# Substitutions in a nanobody against an Actinocorallia addiction module component

The starting design was a 113-residue nanobody (VHH) that had no reliably modelled position on its target, an addiction module component from Actinocorallia.

Target: MYVIRLANGRLRVPYSELTENEEIVQAYREIGPEDEEYSSLMAEAVSEEELVRIKDRWRRDDAALRASFEAWKASSQED

Starting nanobody: DVQLVESGGGLVQPGGSLRLSCAASESLANLGGLAWYRQGPGEQRELVAVIMYEGSTDYADSVKGRFTISRDNAKNMVYLLMSNLRPEDTAVYYCNRNENHPWGQGTQVTVSS

Backbone model:
């Protein structure tokens, strides 16, 4: 998950929480230059445009993994 | 080249639970999906569960309903929550992107009375 640089100069920062059922909920918080961690997180940030390109790559990679998983299941069941 | 480190294994009684962790040296967002595998004593390595980047999951029939794979992209972690453990779940567990990627050391899970 990436720190996202917004057009207004603020950062959208991923974080996670555990629910009562021990499920991980992923969410975002927004920070600006007033926050101590802003400078360090800005160095890691990607633009919204870069994020679009990254998401396109993720879609392609997931398709390949799904195919691999089905092949593995079929191979495992031949015994 | 992504380095993955497995942890969270241990000795547990039948019916017990464990949560395995997979830490990645790079953001999981660059890898897409990840999977857990296991290798029992004298057995071939087998696929256990897969999680896609967008969060969809699938499981081997032998663990469906008992194991839950999840990811925490904010922490660069993938987990395998194992419940209702049985002696046949005893194995070294590995996380990996695919079989062609280098394997880590794994984490031992032993289910015994």
């Amino acid at each position: 998950m990436y720190v996202i640089r917004l057009a207004n100069g603020r950062l959208r920062v991923p974080y996670s929480e555990l629910t009562e059922n021990e499920e991980i909920v992923q969410a975002y918080r927004e920070i600006g230059p007033e926050d101590e961690e802003y400078s360090s997180l800005m160095a890691e940030a990607v633009s919204e445009e870069e994020l679009v390109r990254i998401k396109d790559r993720w879609r392609r990679d997931d398709a390949a993994l799904r195919a691999s998983f089905e092949a593995w299941k079929a191979s495992s069941q031949e015994d | 080249d992504v380095q993955l480190v497995e942890s969270g294994g241990g000795l547990v009684q039948p019916g017990g639970s464990l949560r395995l962790s997979c830490a990645a040296s790079e953001s999981l967002a660059n890898l897409g999906g990840l999977a857990w595998y296991r290798q029992g004593p004298g057995e071939q390595r087998e696929l256990v569960a897969v999680i896609m980047y967008e969060g969809s999951t699938d499981y081997a029939d032998s663990v469906k309903g008992r194991f839950t794979i999840s990811r925490d992209n904010a922490k660069n972690m993938v987990y395998l929550l194992m419940s209702n453990l049985r002696p046949e779940d005893t194995a070294v567990y590995y996380c990996n992107r695919n079989e062609n990627h280098p394997w880590g050391q794994g984490t031992q899970v032993t289910v015994s009375s």

All structures and binding effects here were computed, and none was tested experimentally. Each step was made on the best design so far, called the parent. Numbering runs sequentially along each chain and follows no antibody scheme.

## Step 1: Arg97His

In the Arg97His variant, predicted recognition of the target was about equal to the parent's. This CDR3 position became shorter and mostly neutral, but neither version settled into a definite pose, so arginine stayed.

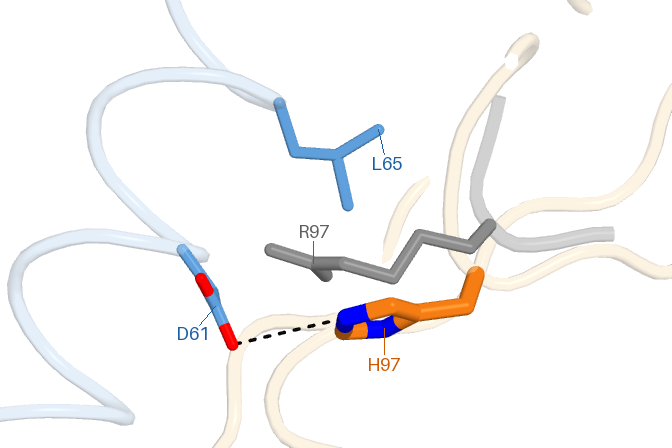
Arg97His near target Asp61 and Leu65, with the old side chain gray, the new one orange and target residues blue. In every panel, a dashed line is a polar contact in that particular model; the text goes by what most predictions agree on, which may be fewer bonds.

## Step 2: Ala29Ile

Swapping in Ala29Ile left the nanobody predicted to bind much like the parent. The extra hydrophobic bulk in CDR1 did not establish a pose and was not kept.

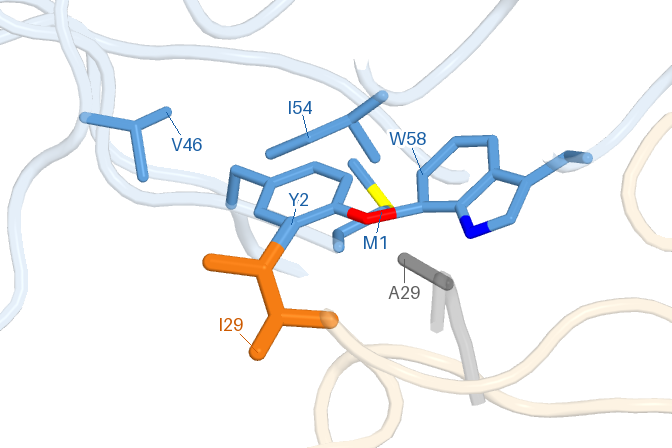
Ala29Ile with target Met1, Tyr2, Val46, Ile54 and Trp58.

## Step 3: Tyr53Glu

Against the target, Tyr53Glu was predicted to perform worse than the parent. A carboxylate replaced an aromatic ring in CDR2, but with both poses uncertain, no contact explained the drop.

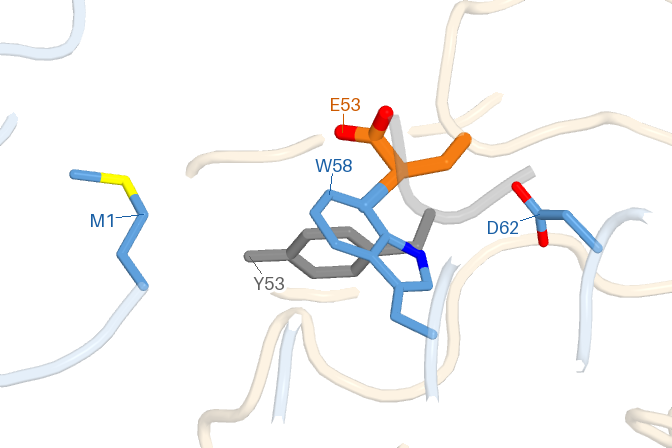
Tyr53Glu with target Met1, Trp58 and Asp62.

## Step 4: Glu54Phe

With Glu54Phe, predicted recognition improved over the parent, and a well-defined pose appeared. The new CDR2 ring lay against target Lys55, Trp58 and Arg59, while its backbone hydrogen-bonded to target Asp62.

Lysine and arginine might seem natural partners for glutamate, but their long hydrocarbon stems, next to a tryptophan, probably made this helical patch a good seat for a ring. This variant became the parent.

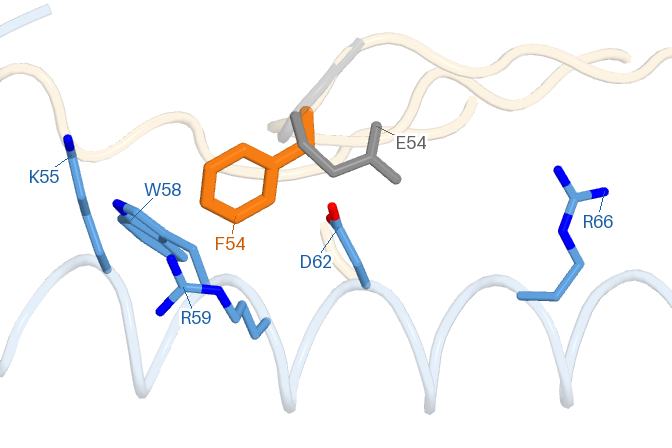
Glu54Phe with target Lys55, Trp58, Arg59, Asp62 and Arg66.

## Step 5: Phe54Ile

Swapping in Phe54Ile gave a far weaker predicted binder. The pose that had held the ring against target Lys55, Trp58 and Arg59 became uncertain. Hydrophobicity alone was apparently insufficient, as branched isoleucine lacks the flat face that suits tryptophan and cationic neighbours.

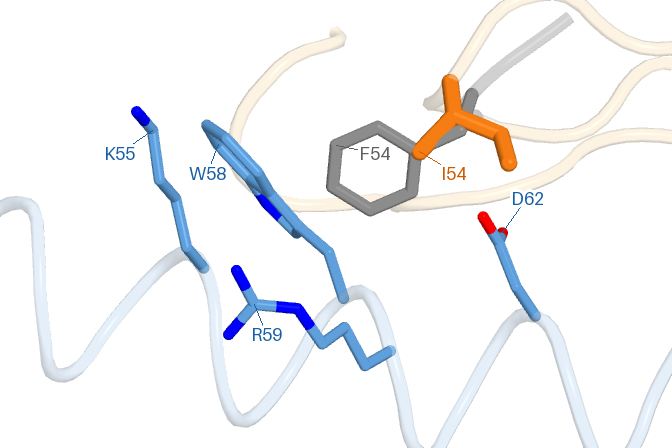
Phe54Ile with target Lys55, Trp58, Arg59 and Asp62.

## Step 6: Gly33Ala and Phe54Glu

The Gly33Ala and Phe54Glu variant performed far worse than the parent in the predictions and had no dependable pose. Gly33 in CDR1 had grazed target Asp62 and Leu65. Losing the Phe54 ring probably hurt, although this pair could not separate the two effects.

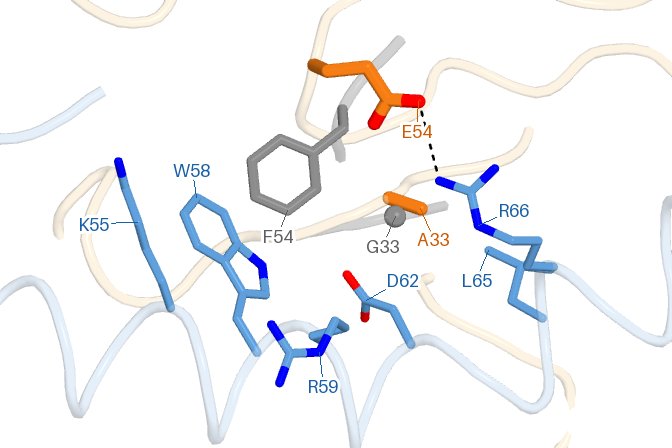
Phe54Glu and Gly33Ala with target Lys55, Trp58, Arg59, Asp62 and Leu65.

## Step 7: Ala29Val

In the Ala29Val variant, modelled recognition roughly matched the parent's. Alanine had rested against target Tyr2 and hydrogen-bonded to it through the backbone, whereas valine made no lasting contact. A close approach between binder Arg97 and target Arg57 also disappeared, so reduced repulsion may have offset the loss. Alanine stayed.

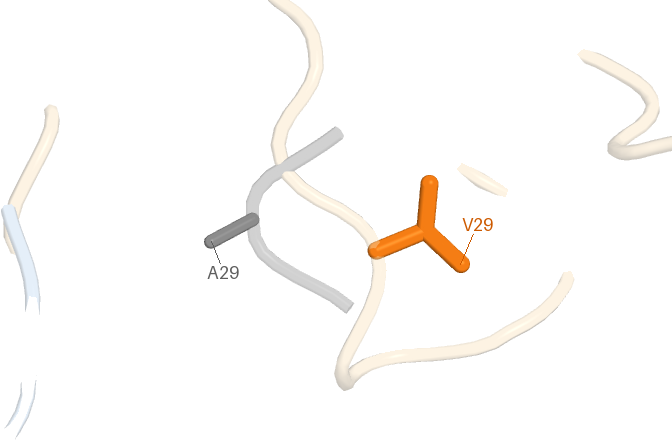
Ala29Val, with the parent laid onto the new pose and no target residue near enough to draw.

## Step 8: Tyr53His and Ser56Trp

With Tyr53His and Ser56Trp swapped into CDR2, the nanobody ended up a weaker predicted binder with no clear placement. Tyr53 had leaned on target Trp58, and Ser56 had hydrogen-bonded to target Arg66. Either the more polar ring or the replacement of a small hydroxyl by a bulky indole could have been responsible.

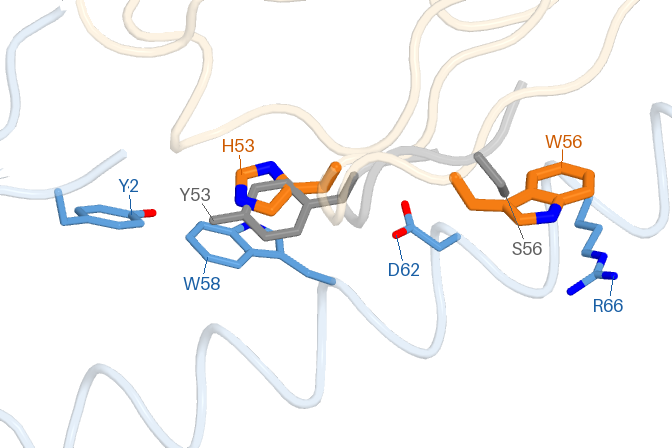
Tyr53His and Ser56Trp with target Tyr2, Trp58, Asp62 and Arg66.

## Step 9: Leu31Gly and Leu34Pro

Leu31Gly with Leu34Pro was computed to perform worse than the parent, and the pose became unreliable. Leu31 had made no consistent contact, and Leu34 had only brushed target Leu65. Glycine loosens a backbone and proline restricts it, so the cost may have come from reshaping CDR1.

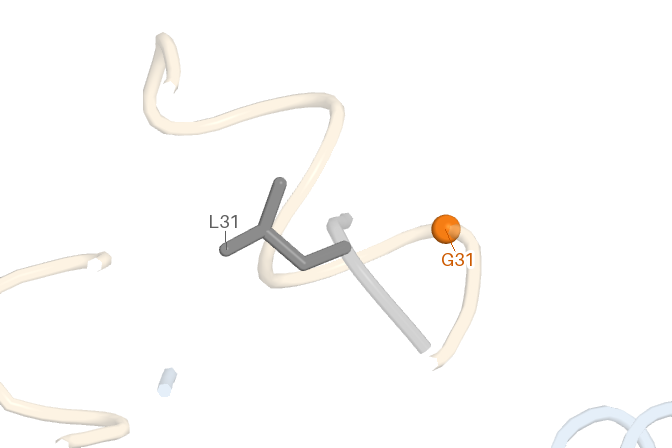
Leu31Gly, with no target residue close enough to show.

## Step 10: Leu31Ile

In the Leu31Ile variant, predicted recognition was poorer than in the parent, and the placement was uncertain. Leu31 had no steady target partner, so contacts did not explain this. Moving the side-chain branch nearer the backbone may have disturbed the loop.

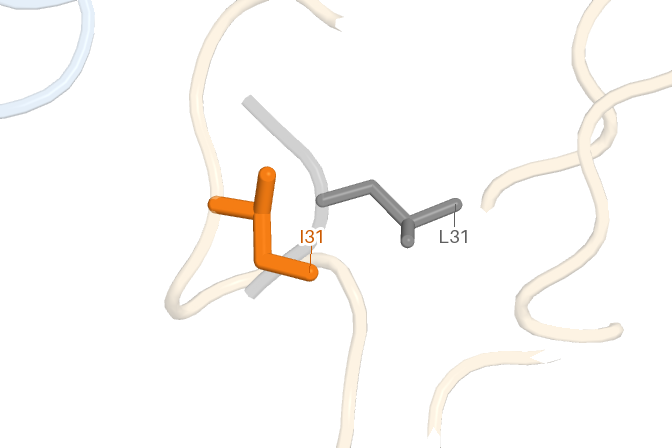
Leu31Ile, with no target residue in drawing range.

## Step 11: Tyr59Val

Swapping in Tyr59Val weakened predicted binding. The CDR2 tyrosine had lightly touched target Phe69 and Lys73, while valine reached only Phe69.

Elsewhere, binder Asn30 gained a hydrogen bond to target Tyr2, but framework Asp72 lost its bonds to target Ser16 and Gln26, and framework Asn73 lost its backbone bond to target Met1. This suggested a shift in the nanobody's overall seating. Tyrosine was retained.

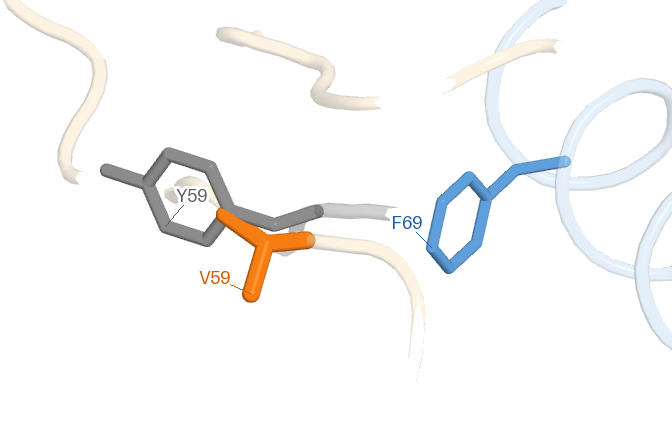
Tyr59Val with target Phe69.

## Step 12: Gly33Ala and Ser56Ala

Against the target, Gly33Ala with Ser56Ala was predicted to perform worse than the parent, with no settled pose. One substitution added a methyl near target Asp62 and Leu65, and the other removed the hydroxyl that had bonded to target Arg66. Either could have contributed.

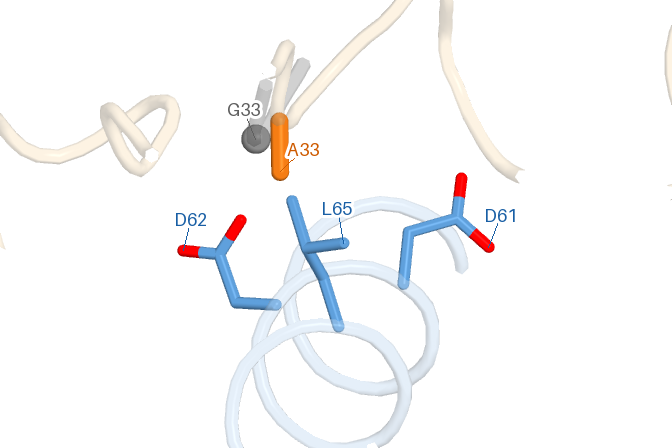
Gly33Ala with target Asp61, Asp62 and Leu65.

## Step 13: Tyr53Met

In the Tyr53Met variant, computed recognition improved over the parent. Like tyrosine, methionine lay against target Trp58 and made a backbone hydrogen bond to target Asp62. Its flexible, nonpolar chain may have fitted the indole better, which would also be consistent with glutamate's poor showing here.

Binder Arg97 no longer sat near target Arg57, though the same change had brought no net gain in step 7. Met53 joined Phe54 in the new parent.

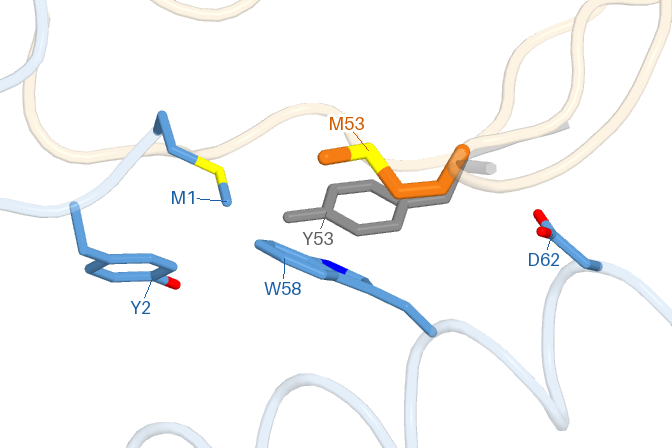
Tyr53Met with target Met1, Tyr2, Trp58 and Asp62.

## Step 14: Gly33Tyr and Leu34Phe

Swapping in Gly33Tyr and Leu34Phe produced a far weaker predicted binder that could not be placed reliably. Both original residues had skimmed target Leu65, and Gly33 had also grazed target Asp62. Two aromatic rings probably crowded that helix or distorted the nanobody itself.

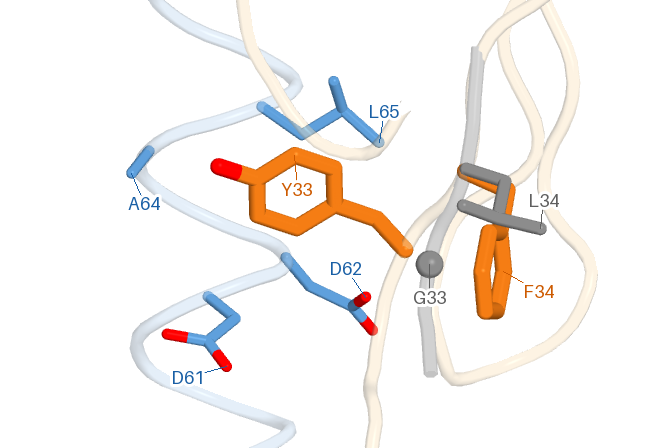
Gly33Tyr and Leu34Phe laid onto the parent's pose, with target Asp61, Asp62, Ala64 and Leu65.

## Step 15: Ala29Phe and Leu31Gln

The Ala29Phe and Leu31Gln variant was predicted to perform far better than the parent. In that parent, neither position had held a steady contact. Now Phe29 brushed target Met1, and Gln31 lightly touched target Arg57, Trp58 and Asp61. Between them, binder Asn30 settled against target Met1 and hydrogen-bonded to its backbone.

In exchange, binder Asp58 lost a salt bridge to target Arg66, and binder Asp72 and Asn73 lost hydrogen bonds to target Gln26 and Met1, respectively. Binder Glu26 also came near the like-charged target Glu44.

The light new contacts hardly explained so large a gain, which may have reflected better seating of CDR1 as a whole. Neither substitution could be credited alone, and both were carried forward.

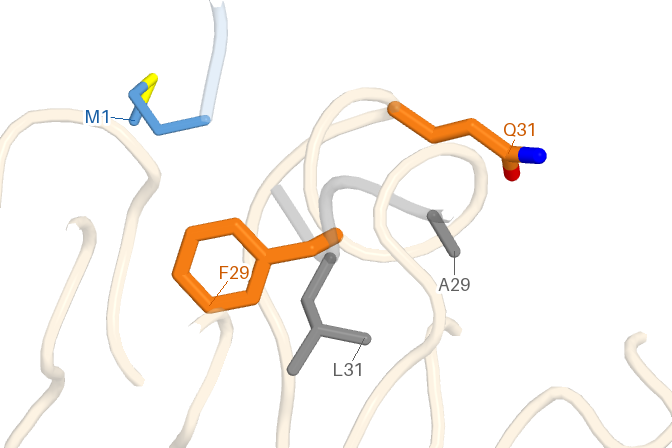
Ala29Phe and Leu31Gln with target Met1, the parent laid onto the new pose.

## Step 16: Gln31Asp and Leu34Ala

With Gln31Asp and Leu34Ala, predicted recognition was far poorer than in the parent. Asp31 traded glutamine's light helix contacts for a hydrogen bond to target Tyr2, while Ala34 still grazed target Leu65. Binder Asn30 lost its backbone bond to target Arg57, and framework Asn76 lost its bond to the backbone of target Met1. A new negative charge near target Asp61, or less support beneath the loop, could have been the cause.

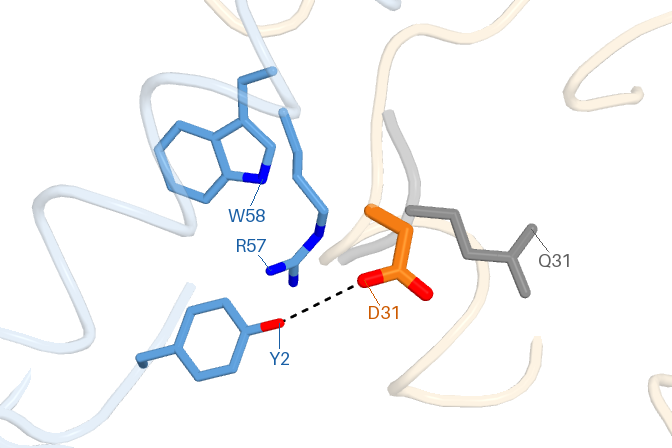
Gln31Asp with target Tyr2, Arg57 and Trp58.

## Step 17: Gly33Ala

Swapping in Gly33Ala alone gave a weaker predicted binder. In this parent, the glycine backbone hydrogen-bonded to target Asp61. Alanine instead pressed against target Leu65, and binder Asn30 lost its backbone bond to target Arg57. Even a methyl apparently kept CDR1 from approaching the helix closely, so glycine stayed.

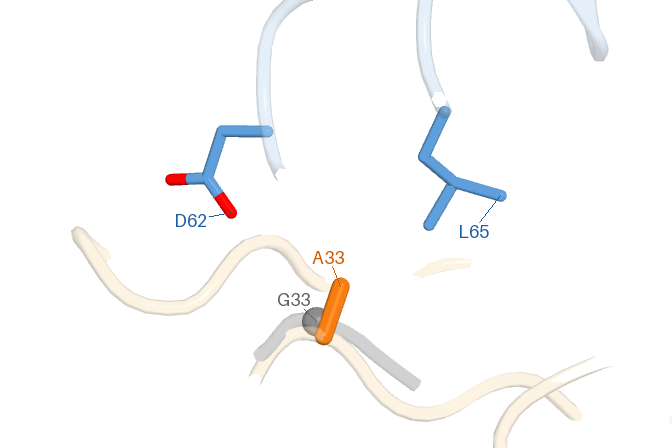
Gly33Ala with target Asp62 and Leu65.

## Step 18: Glu26Met

Against the target, Glu26Met was expected to perform about on par with the parent. It removed a CDR1 negative charge near target Glu44 and left only glancing contacts with that residue and target Met1. The repulsion had probably cost little, and the substitution was not kept.

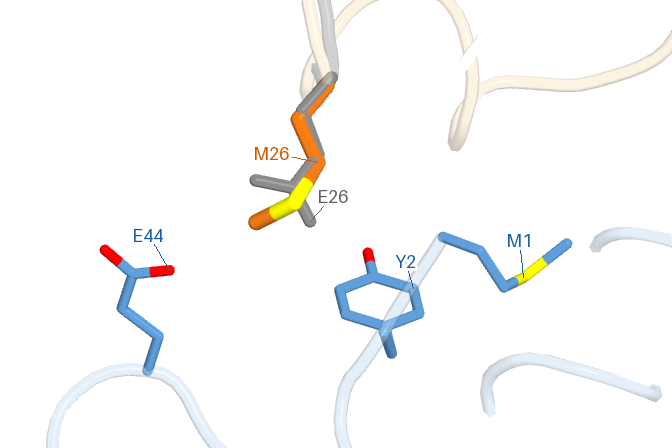
Glu26Met with target Met1, Tyr2 and Glu44.

## Step 19: Tyr59Asp

In the Tyr59Asp variant, predicted recognition was essentially unchanged, and the parent stood. Aspartate kept tyrosine's faint contacts with target Phe69 and Lys73, so the ring seemed dispensable here. Valine's earlier cost may have reflected its branched, nonpolar side chain or the different parent.

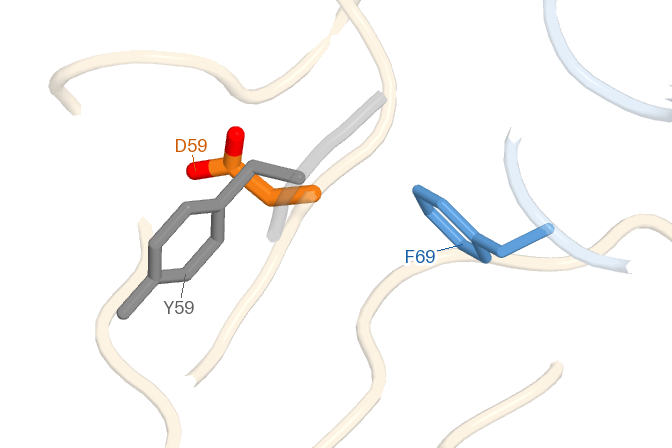
Tyr59Asp with target Phe69.

## The final design: Ala29Phe, Leu31Gln, Tyr53Met and Glu54Phe

The best design overall came from step 15. It had a confidently modelled interface and was predicted to bind far better than the start.

Final nanobody: DVQLVESGGGLVQPGGSLRLSCAASESLFNQGGLAWYRQGPGEQRELVAVIMMFGSTDYADSVKGRFTISRDNAKNMVYLLMSNLRPEDTAVYYCNRNENHPWGQGTQVTVSS

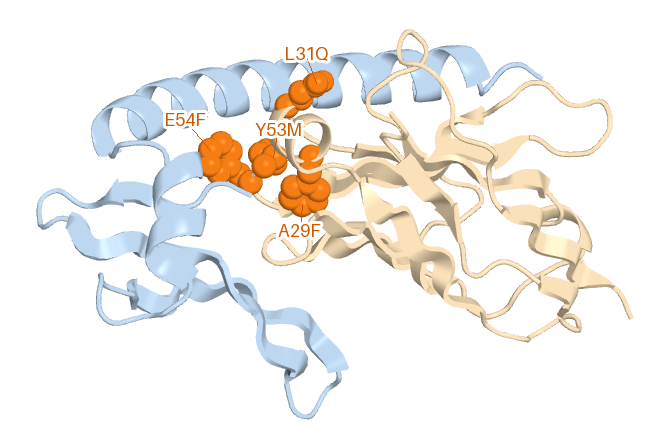
The whole final complex, with the target pale blue, the binder pale orange and side chains that differ from the start as orange spheres.

## What this target wants from a binder

In the model, CDR2 carried the core of the interface along the target's helical face. Binder Phe54 and Met53 shared target Trp58, and both backbones bonded to target Asp62. Binder Met52, Val50 and Leu47 extended the packing across target Leu65, Phe69 and Trp72.

Polar contacts surrounded this core. Binder Ser56 hydrogen-bonded to target Arg66, while binder Asp58 and Arg97 formed salt bridges with target Lys73 and Asp61, respectively. Asn30 in CDR1 linked the target's N-terminus to its helix, and framework residues 71 to 74 met the target's strands.

The predictions favored an aromatic ring at binder position 54, a flexible nonpolar chain at 53, glycine at 33, and Phe29 paired with Gln31. They were largely indifferent to methionine at 26 or aspartate at 59. They disfavored glutamate at 53 or 54, added bulk at 33, and the beta-branched residues tried at 31, 54 and 59. Variants that replaced Leu34 or Ser56 also fared worse, but always carried a second substitution, so the case for keeping those two was less certain.